# Fitting a minibinder to the AP complex sigma subunit

The target was the sigma subunit of a eukaryotic AP complex, an adaptor that helps sort cargo into transport vesicles. Its site combined exposed hydrophobic side chains with charged groups and accessible backbone.

Target sequence: MRFMLLFSRQGKLRLQKWFTSMSDREKKKIIRDMTTMVLARQPRSCNFMQWKDLKIVYKRYASLYFCLGVESQENELLALEIIHRYVELLDKYFGNVCELDIIFNFEKAYFILDEFSLNVSVWLMLPALPVGSWLCA

Starting binder, 68 residues: QRREERYRELQRGFEQFKRDYLRRFDELERKLDDDDDDDDIDDDLQALIRSYNAKRAIFNILFRRVLA

The two are predicted to dock like this:
């Protein structure tokens, strides 16, 4: 994994996590390109894209886009499951999670992501839970 | 059936609460984008966050009671 970005439908960045060392210039380019490319996609488009040497996996949950960049040798289907599991953890923590919970409690959202990313193989072994209570509201 | 009606009523209240706070946040965010060094707007944002979190905790309690 290289990065995780959360942004709104309007392109406003809500969360950024960088799993590898990058310059600020590189980060700004990735943010710009991801928001531009993902937001330009038609509804119901494939959740997978290519950007330079990276696989890009994204999923929309109501008004928020979750965007994960992974290395070319990594499994993009597992990357999509990682996004789903992170949303499940947010929902378990906040209860009927919504975007304002993340915006107004970004430190907790970062903490949950950090805990989750350190233990990703453990989280993938757990049974999937419905996420409809979050953003389907 | 009464539990279902209470849940629906609670859900509608929660949706209205979310819409109200999202509208108020969007207004403050727009103002911050125009003038990001205004301390009054920052104070208003912190007050909004505190009131959101307080009411949000109440909704969590109410949802637990209805679903228990």
């Amino acid at each position: 994994m290289r990065f995780m970005l959360l942004f709104s439908r309007q392109g406003k960045l809500r969360l950024q996590k960088w799993f590898t060392s990058m310059s600020d210039r590189e980060k700004k380019k990735i943010i710009r390109d991801m928001t531009t490319m993902v937001l330009a996609r038609q509804p119901r488009s494939c959740n997978f894209m290519q950007w330079k040497d990276l696989k890009i996996v994204y999923k929309r949950y109501a008004s928020l886009y979750f965007c994960l960049g992974v290395e070319s040798q990594e499994n993009e289907l597992l990357a999509l499951e990682i996004i789903h599991r992170y949303v499940e953890l947010l929902d378990k923590y906040f209860g009927n999670v919504c975007e304002l919970d993340i915006i107004f409690n970004f430190e907790k959202a970062y903490f949950i992501l950090d805990e989750f990313s350190l233990n990703v193989s453990v989280w993938l072994m757990l049974p999937a839970l419905p996420v409809g209570s979050w953003l389907c509201a | 059936q009464r539990r279902e009606e209470r849940y629906r009523e609670l859900q509608r209240g929660f949706e209205q609460f979310k819409r109200d706070y999202l509208r108020r946040f969007d207004e403050l965010e727009r103002k911050l984008d125009d003038d990001d060094d205004d301390d009054d707007i920052d104070d208003d944002l912190q007050a909004l966050i505190r009131s959101y979190n307080a009411k949000r905790a109440i909704f969590n309690i109410l949802f637990r009671r209805v679903l228990a």

All structures and outcomes described here came from computation, not from measurement.

The binder met the site with two helices. Both lay against target Leu100 and Phe104, while helix 1 also reached target Lys12 and Arg14, and helix 2 reached target Asp101 and the backbone around Phe94. Each trial was made from, and compared with, the best design so far, called the reference. Residues belong to the binder unless marked as the target's.

## Along both helices

Trial 1 swapped Phe14 to Val, Leu22 to Tyr and Phe63 to Leu, and showed a large loss of predicted affinity against the starting design. Phe14 had rested against target Asn96, and Leu22 against target Leu100. The variant could not be placed reliably, so lost packing at 14 and crowding at 22 were only possible causes.

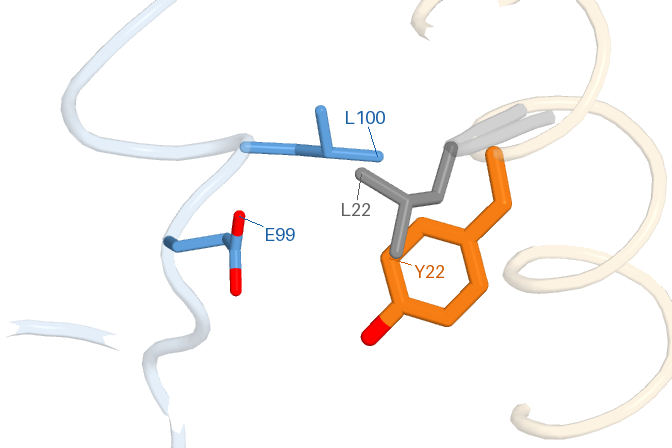
Leu22 to Tyr, overlaid on the reference pose near target Glu99 and Leu100, with the old side chain gray, the new one orange and target residues blue. Throughout, dashed lines are the polar contacts of just the one model drawn; some don't hold up in repeat predictions, and the text doesn't count them.

In trial 2, Tyr21 to Arg, Tyr52 to Leu and Arg56 to Met likely lost heavily on binding. Tyr52 had hydrogen-bonded to target Asp101, while Arg56 formed a salt bridge with that residue and bonded to nearby backbone. Leucine and methionine side chains can do neither, which may explain why no convincing complex emerged.

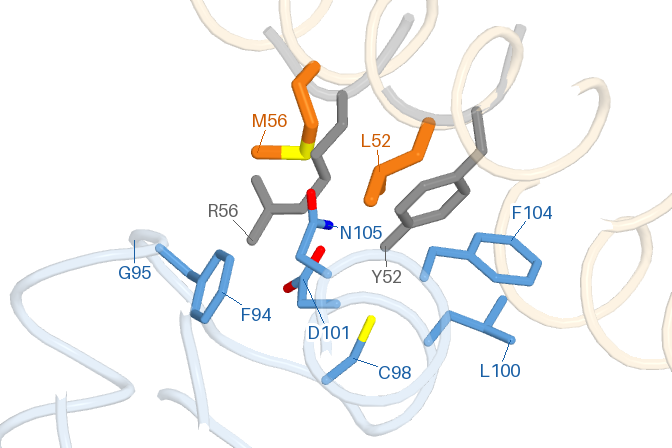
Arg56 to Met and Tyr52 to Leu, overlaid on the reference pose near target Phe94, Asp101 and Phe104.

Trial 3 combined Glu29 to Gln, Asp33 to Thr and Asn60 to Tyr: a probable severe impairment. Glu29 and Asp33 had formed salt bridges with target Arg14 and Lys12 respectively, and Asn60 had bonded to the backbone of target Phe94. With both charges gone and a bulky ring added, the binder's placement became uncertain.

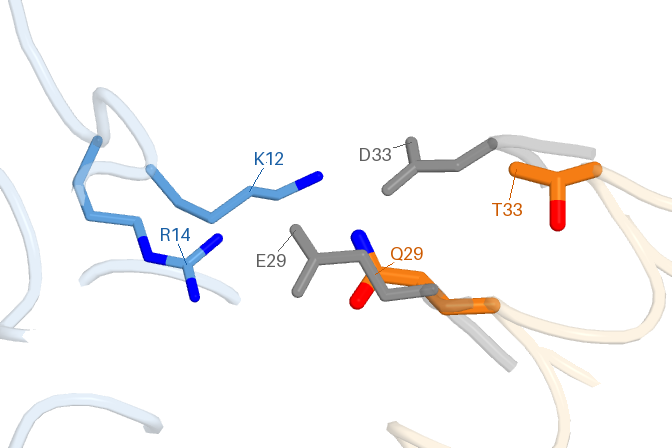
Glu29 to Gln and Asp33 to Thr beside target Lys12 and Arg14.

Trial 4, with Gln11 to Arg, Ile49 to Gly and Ile61 to Ala, gave a binder likely tighter than the reference. Arg11 hydrogen-bonded to target Asn96, where glutamine had made no lasting contact. Gly49 gave up most of the packing against target Phe104, and position 61 stayed out of the interface. The new bond plausibly helped, though no swap was isolated. All three were carried forward.

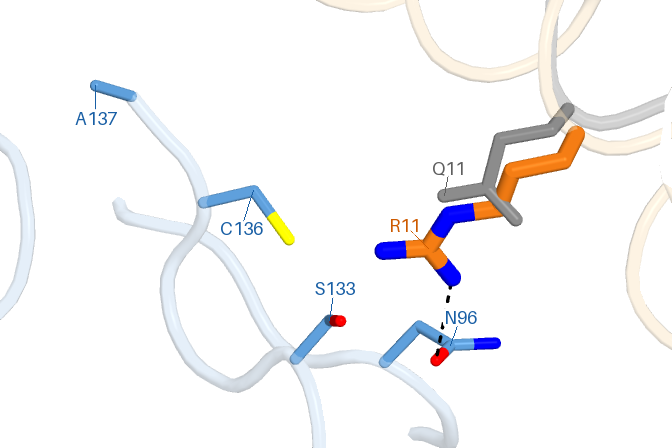
Gln11 to Arg near target Asn96 and Ser133.

## The hydrophobic patch and its basic edge

In trial 5, the binder carrying Tyr21 to Trp, Phe25 to Trp and Tyr52 to His showed a large drop in predicted affinity. Phe25 had nestled among target Arg14, Leu100, Ile103 and Phe104, with Tyr52 covering part of the same patch. Resizing these rings may have spoiled the fit, but there was no dependable structure to inspect.

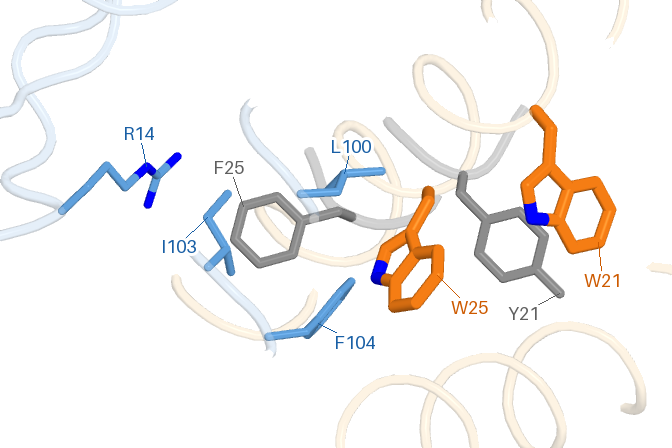
Phe25 to Trp and Tyr21 to Trp, overlaid on the reference pose near target Leu100, Ile103 and Phe104.

Against the reference, Phe25 to Tyr alone likely lost on binding in trial 6. Tyrosine kept the ring's packing partners and added a hydrogen bond to target Arg14, so the contacts did not explain the loss. Perhaps stripping water from the hydroxyl cost more than the bond repaid.

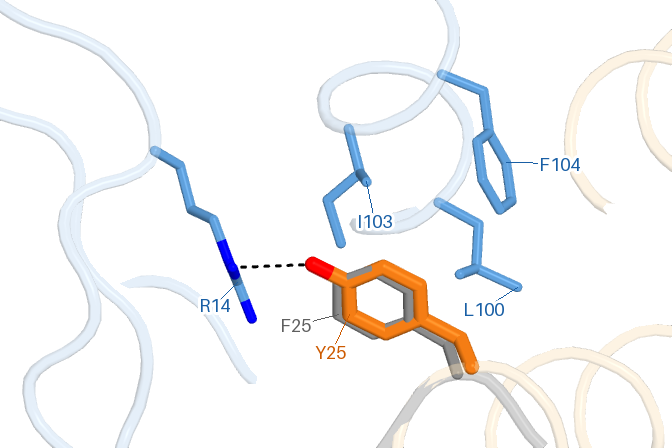
Phe25 to Tyr among target Arg14, Leu100, Ile103 and Phe104.

Trial 7 swapped Glu29 to Arg: a probable major impairment. Glutamate had lain against target Lys12 and paired with target Arg14, whereas arginine held neither, presumably repelled by their like charges. Phe25 also lost contact with target Arg14 and Leu100, suggesting that a change at the edge could disturb the center.

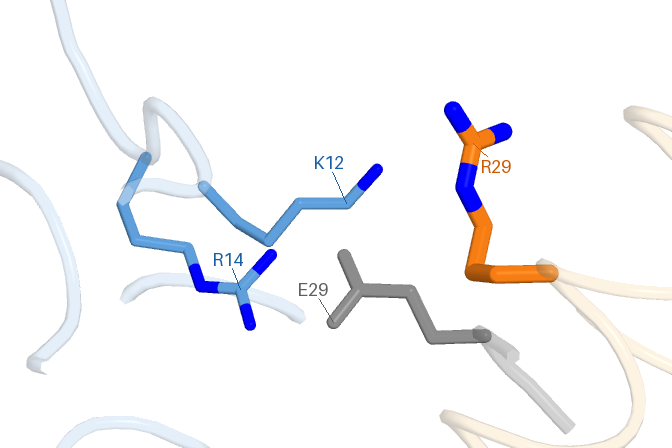
Glu29 to Arg beside target Lys12 and Arg14.

## Around the salt bridges

For Lys18 to Pro, Glu29 to Met and Arg56 to Met in trial 8, the outcome was a binder likely far looser than the reference. Its position was unresolved. Methionines could not maintain the salt bridges to target Arg14 and Asp101, and proline may have distorted helix 1 where Lys18 had met target Cys98.

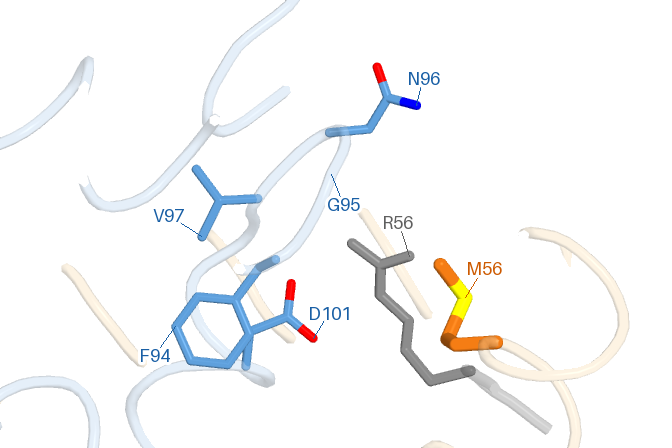
Arg56 to Met, overlaid on the reference pose near target Phe94, Gly95, Asn96 and Asp101.

Trial 9, carrying Glu29 to Lys, Leu48 to Ser and Arg56 to Met, showed a steep loss of computed affinity. The same salt-bridging side chains were removed, and a small polar residue replaced the leucine against target Phe104. No trustworthy arrangement was found, and any of the swaps could have contributed.

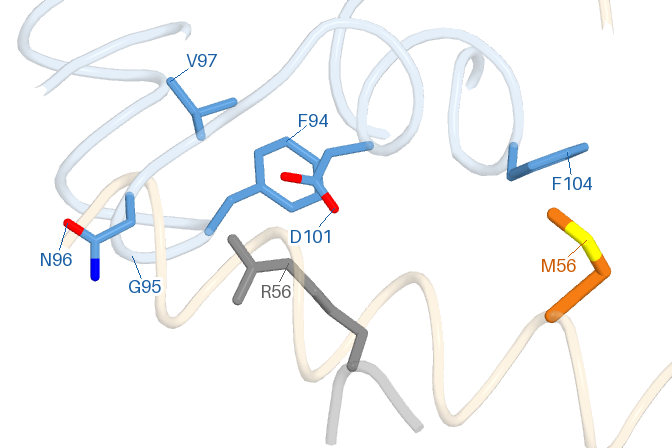
Arg56 to Met, overlaid on the reference pose near target Asn96, Asp101 and Phe104.

In trial 10, Tyr52 to Leu alone likely lost on binding by a wide margin. Tyrosine had covered target Leu100, Asp101 and Phe104 while hydrogen-bonding to the aspartate. Leucine left the binder without a credible placement, suggesting that hydrophobicity could not substitute for the ring and its hydroxyl.

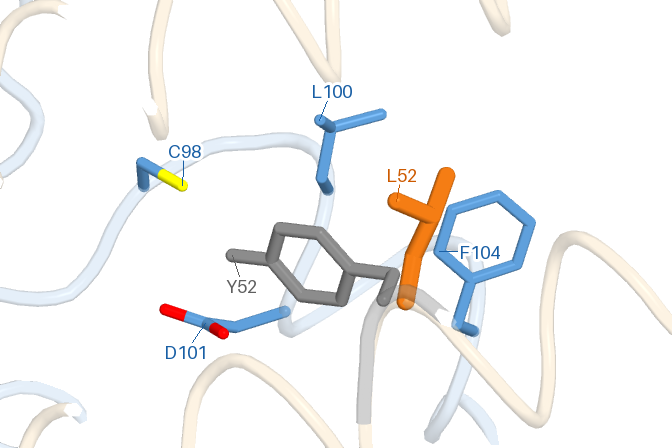
Tyr52 to Leu, overlaid on the reference pose near target Leu100, Asp101 and Phe104.

Trial 11 swapped Arg56 to Lys: a probable improvement. Lysine kept the salt bridge to target Asp101 and the backbone bonds to target Phe94 and Gly95, while a backbone bond to target Asn96 gave way to packing. Its more compact charged tip may have fitted better. Lys56 joined the reference.

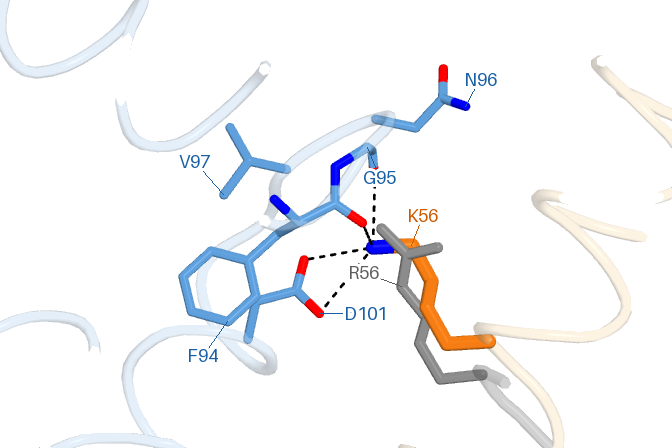
Arg56 to Lys among target Phe94, Gly95, Asn96 and Asp101.

Trial 12, Glu29 to Trp, yielded a binder likely looser than this new reference. Tryptophan kept neither of glutamate's contacts, Asp33 lost its salt bridge to target Lys12, and Phe25 parted from target Arg14 and Leu100. As in trial 7, the acid appeared to steady its neighbors.

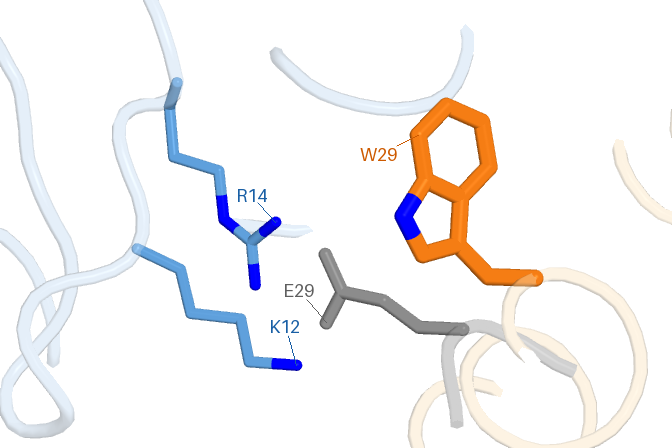
Glu29 to Trp beside target Lys12 and Arg14.

With Leu22 to Phe, Tyr52 to Asn and Lys56 to Asn, trial 13 showed a large fall in predicted affinity. The ring at 22 added bulk beside target Leu100, and short, neutral asparagines replaced both partners of target Asp101. They may have left that charge poorly satisfied, although the modelled complex was too uncertain to tell.

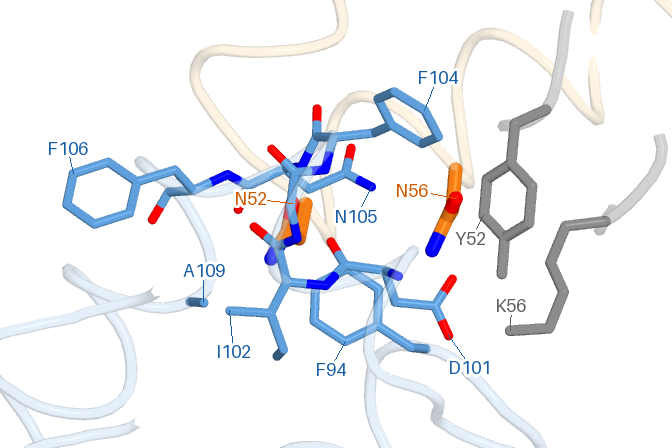
Lys56 to Asn and Tyr52 to Asn, overlaid on the reference pose near target Phe94, Asp101 and Phe104.

## The center and its flanks

In trial 14, Lys18 to Val, Leu22 to Gln and Leu45 to Ile likely won on binding. Val18 kept the contact with target Cys98 and added target Leu135, a plausible hydrophobic gain. Gln22 still lay against target Leu100, position 45 still only grazed target Phe104, and Phe25 lost contact with target Arg14. Credit could not be divided, and all three swaps entered the reference.

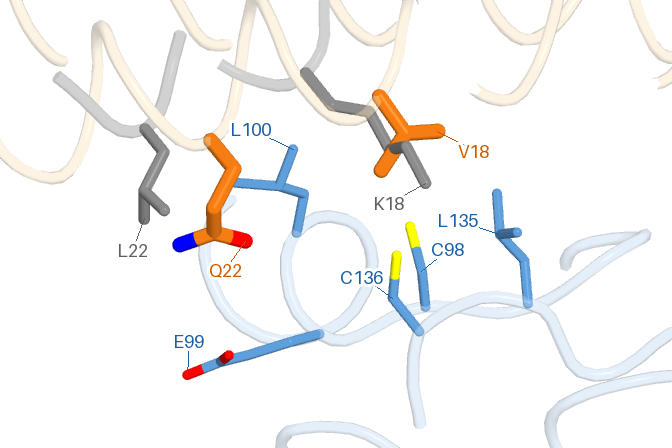
Lys18 to Val and Leu22 to Gln near target Cys98, Leu100 and Leu135.

Trial 15 combined Gln22 to Val, Asn53 to His and Asn60 to Gln: a probable severe impairment. Each position kept its partners, with His53 adding target Phe104 and Gln60 a backbone bond to target Gly95. Lys56 shifted a backbone bond from target Phe94 to target Asn96. These contacts did not account for so large a loss.

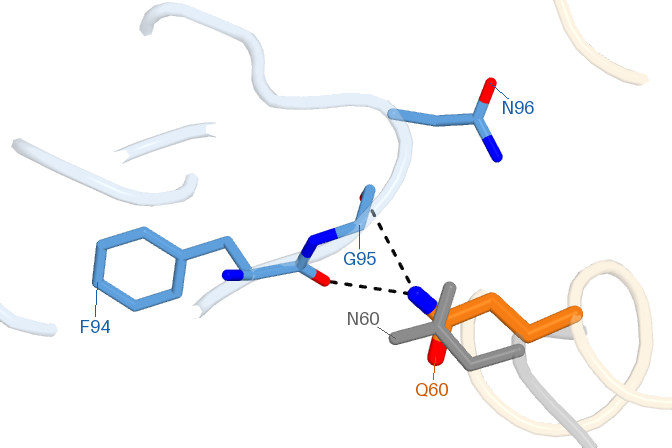
Asn60 to Gln beside target Phe94, Gly95 and Asn96.

Trial 16, with Asp33 to Gln, Leu48 to Phe and Tyr52 to Phe, produced a binder likely looser than the reference. Both rings lay against target Phe104, and Phe52 also reached target Cys98. However, the salt bridge to target Lys12 and the hydroxyl's bond to target Asp101 disappeared, perhaps outweighing the added packing.

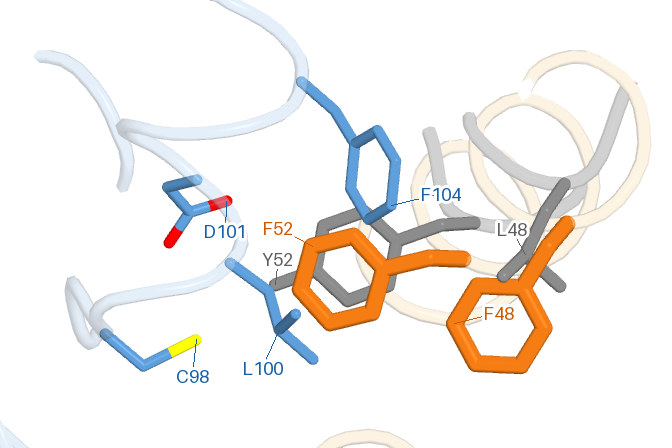
Tyr52 to Phe and Leu48 to Phe near target Cys98, Asp101 and Phe104.

In trial 17, the binder carrying Phe25 to Trp, Gly49 to Met and Tyr52 to Phe showed a large loss of expected affinity. All three positions had bordered target Phe104, Gly49 only lightly. No clear binding mode emerged, although Phe52 had allowed one in trial 16, so crowding at 25 or 49 was a reasonable suspicion.

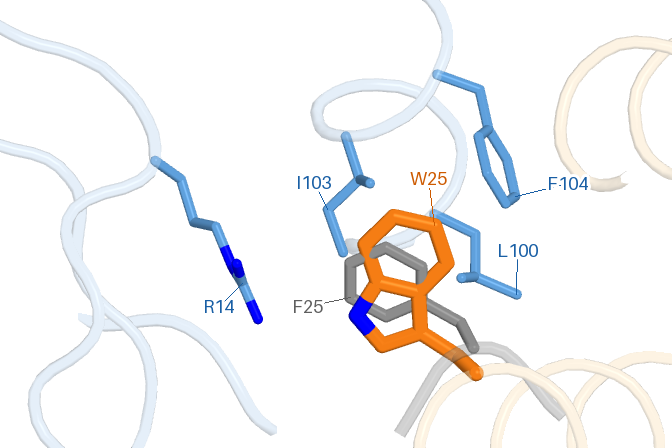
Phe25 to Trp, overlaid on the reference pose near target Leu100, Ile103 and Phe104.

In trial 18, Phe25 to Tyr, Glu29 to Leu and Leu48 to Val likely lost on binding. Val48 still met target Phe104, but Tyr25 no longer lay against target Leu100, and the salt bridges to target Lys12 and Arg14 vanished. Lys56 also lost its bond to target Phe94. The spreading disruption resembled that of the single swaps at 29.

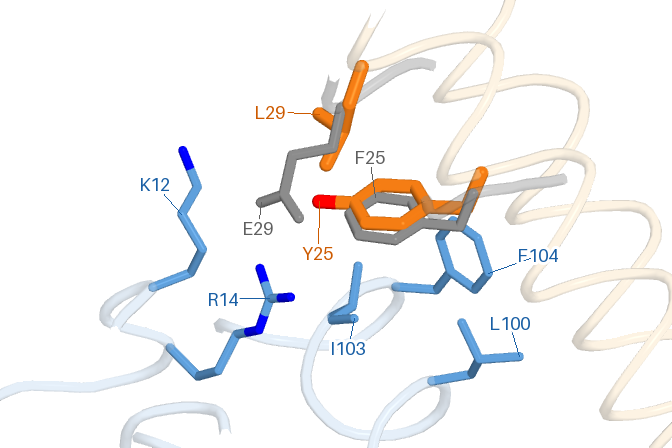
Phe25 to Tyr and Glu29 to Leu near target Lys12, Arg14, Leu100 and Phe104.

## The whole interface

The best design came from trial 14 and was predicted to bind far better than the start. It had accumulated Arg11, Val18, Gln22, Ile45, Gly49, Lys56 and Ala61.

Final binder: QRREERYRELRRGFEQFVRDYQRRFDELERKLDDDDDDDDIDDDIQALGRSYNAKKAIFNALFRRVLA

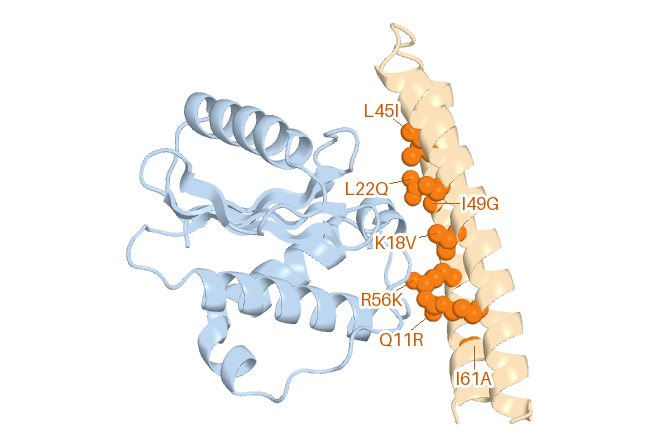
The final complex, with the target pale blue, the binder pale orange and side chains that differ from the start as orange spheres.

The predictions favored an aromatic center: phenylalanine at 25 over target Leu100, Ile103 and Phe104, and tyrosine at 52, bonded to target Asp101. Around it they favored complementary charges, with lysine at 56 engaging target Asp101 and nearby backbone, and glutamate at 29 facing target Arg14.

Evidence from combined swaps was less specific, but supported aspartate at 33 for target Lys12, arginine at 11 for target Asn96, a small hydrophobic residue at 18 for target Cys98 and Leu135, leucine at 48, and hydrogen-bonding asparagines at 53 and 60.

The predictions disfavored larger rings at 25, a positive or hydrophobic residue at 29, leucine at 52, and every combination that removed the charge at 56. Extra contacts alone did not ensure tighter predicted binding.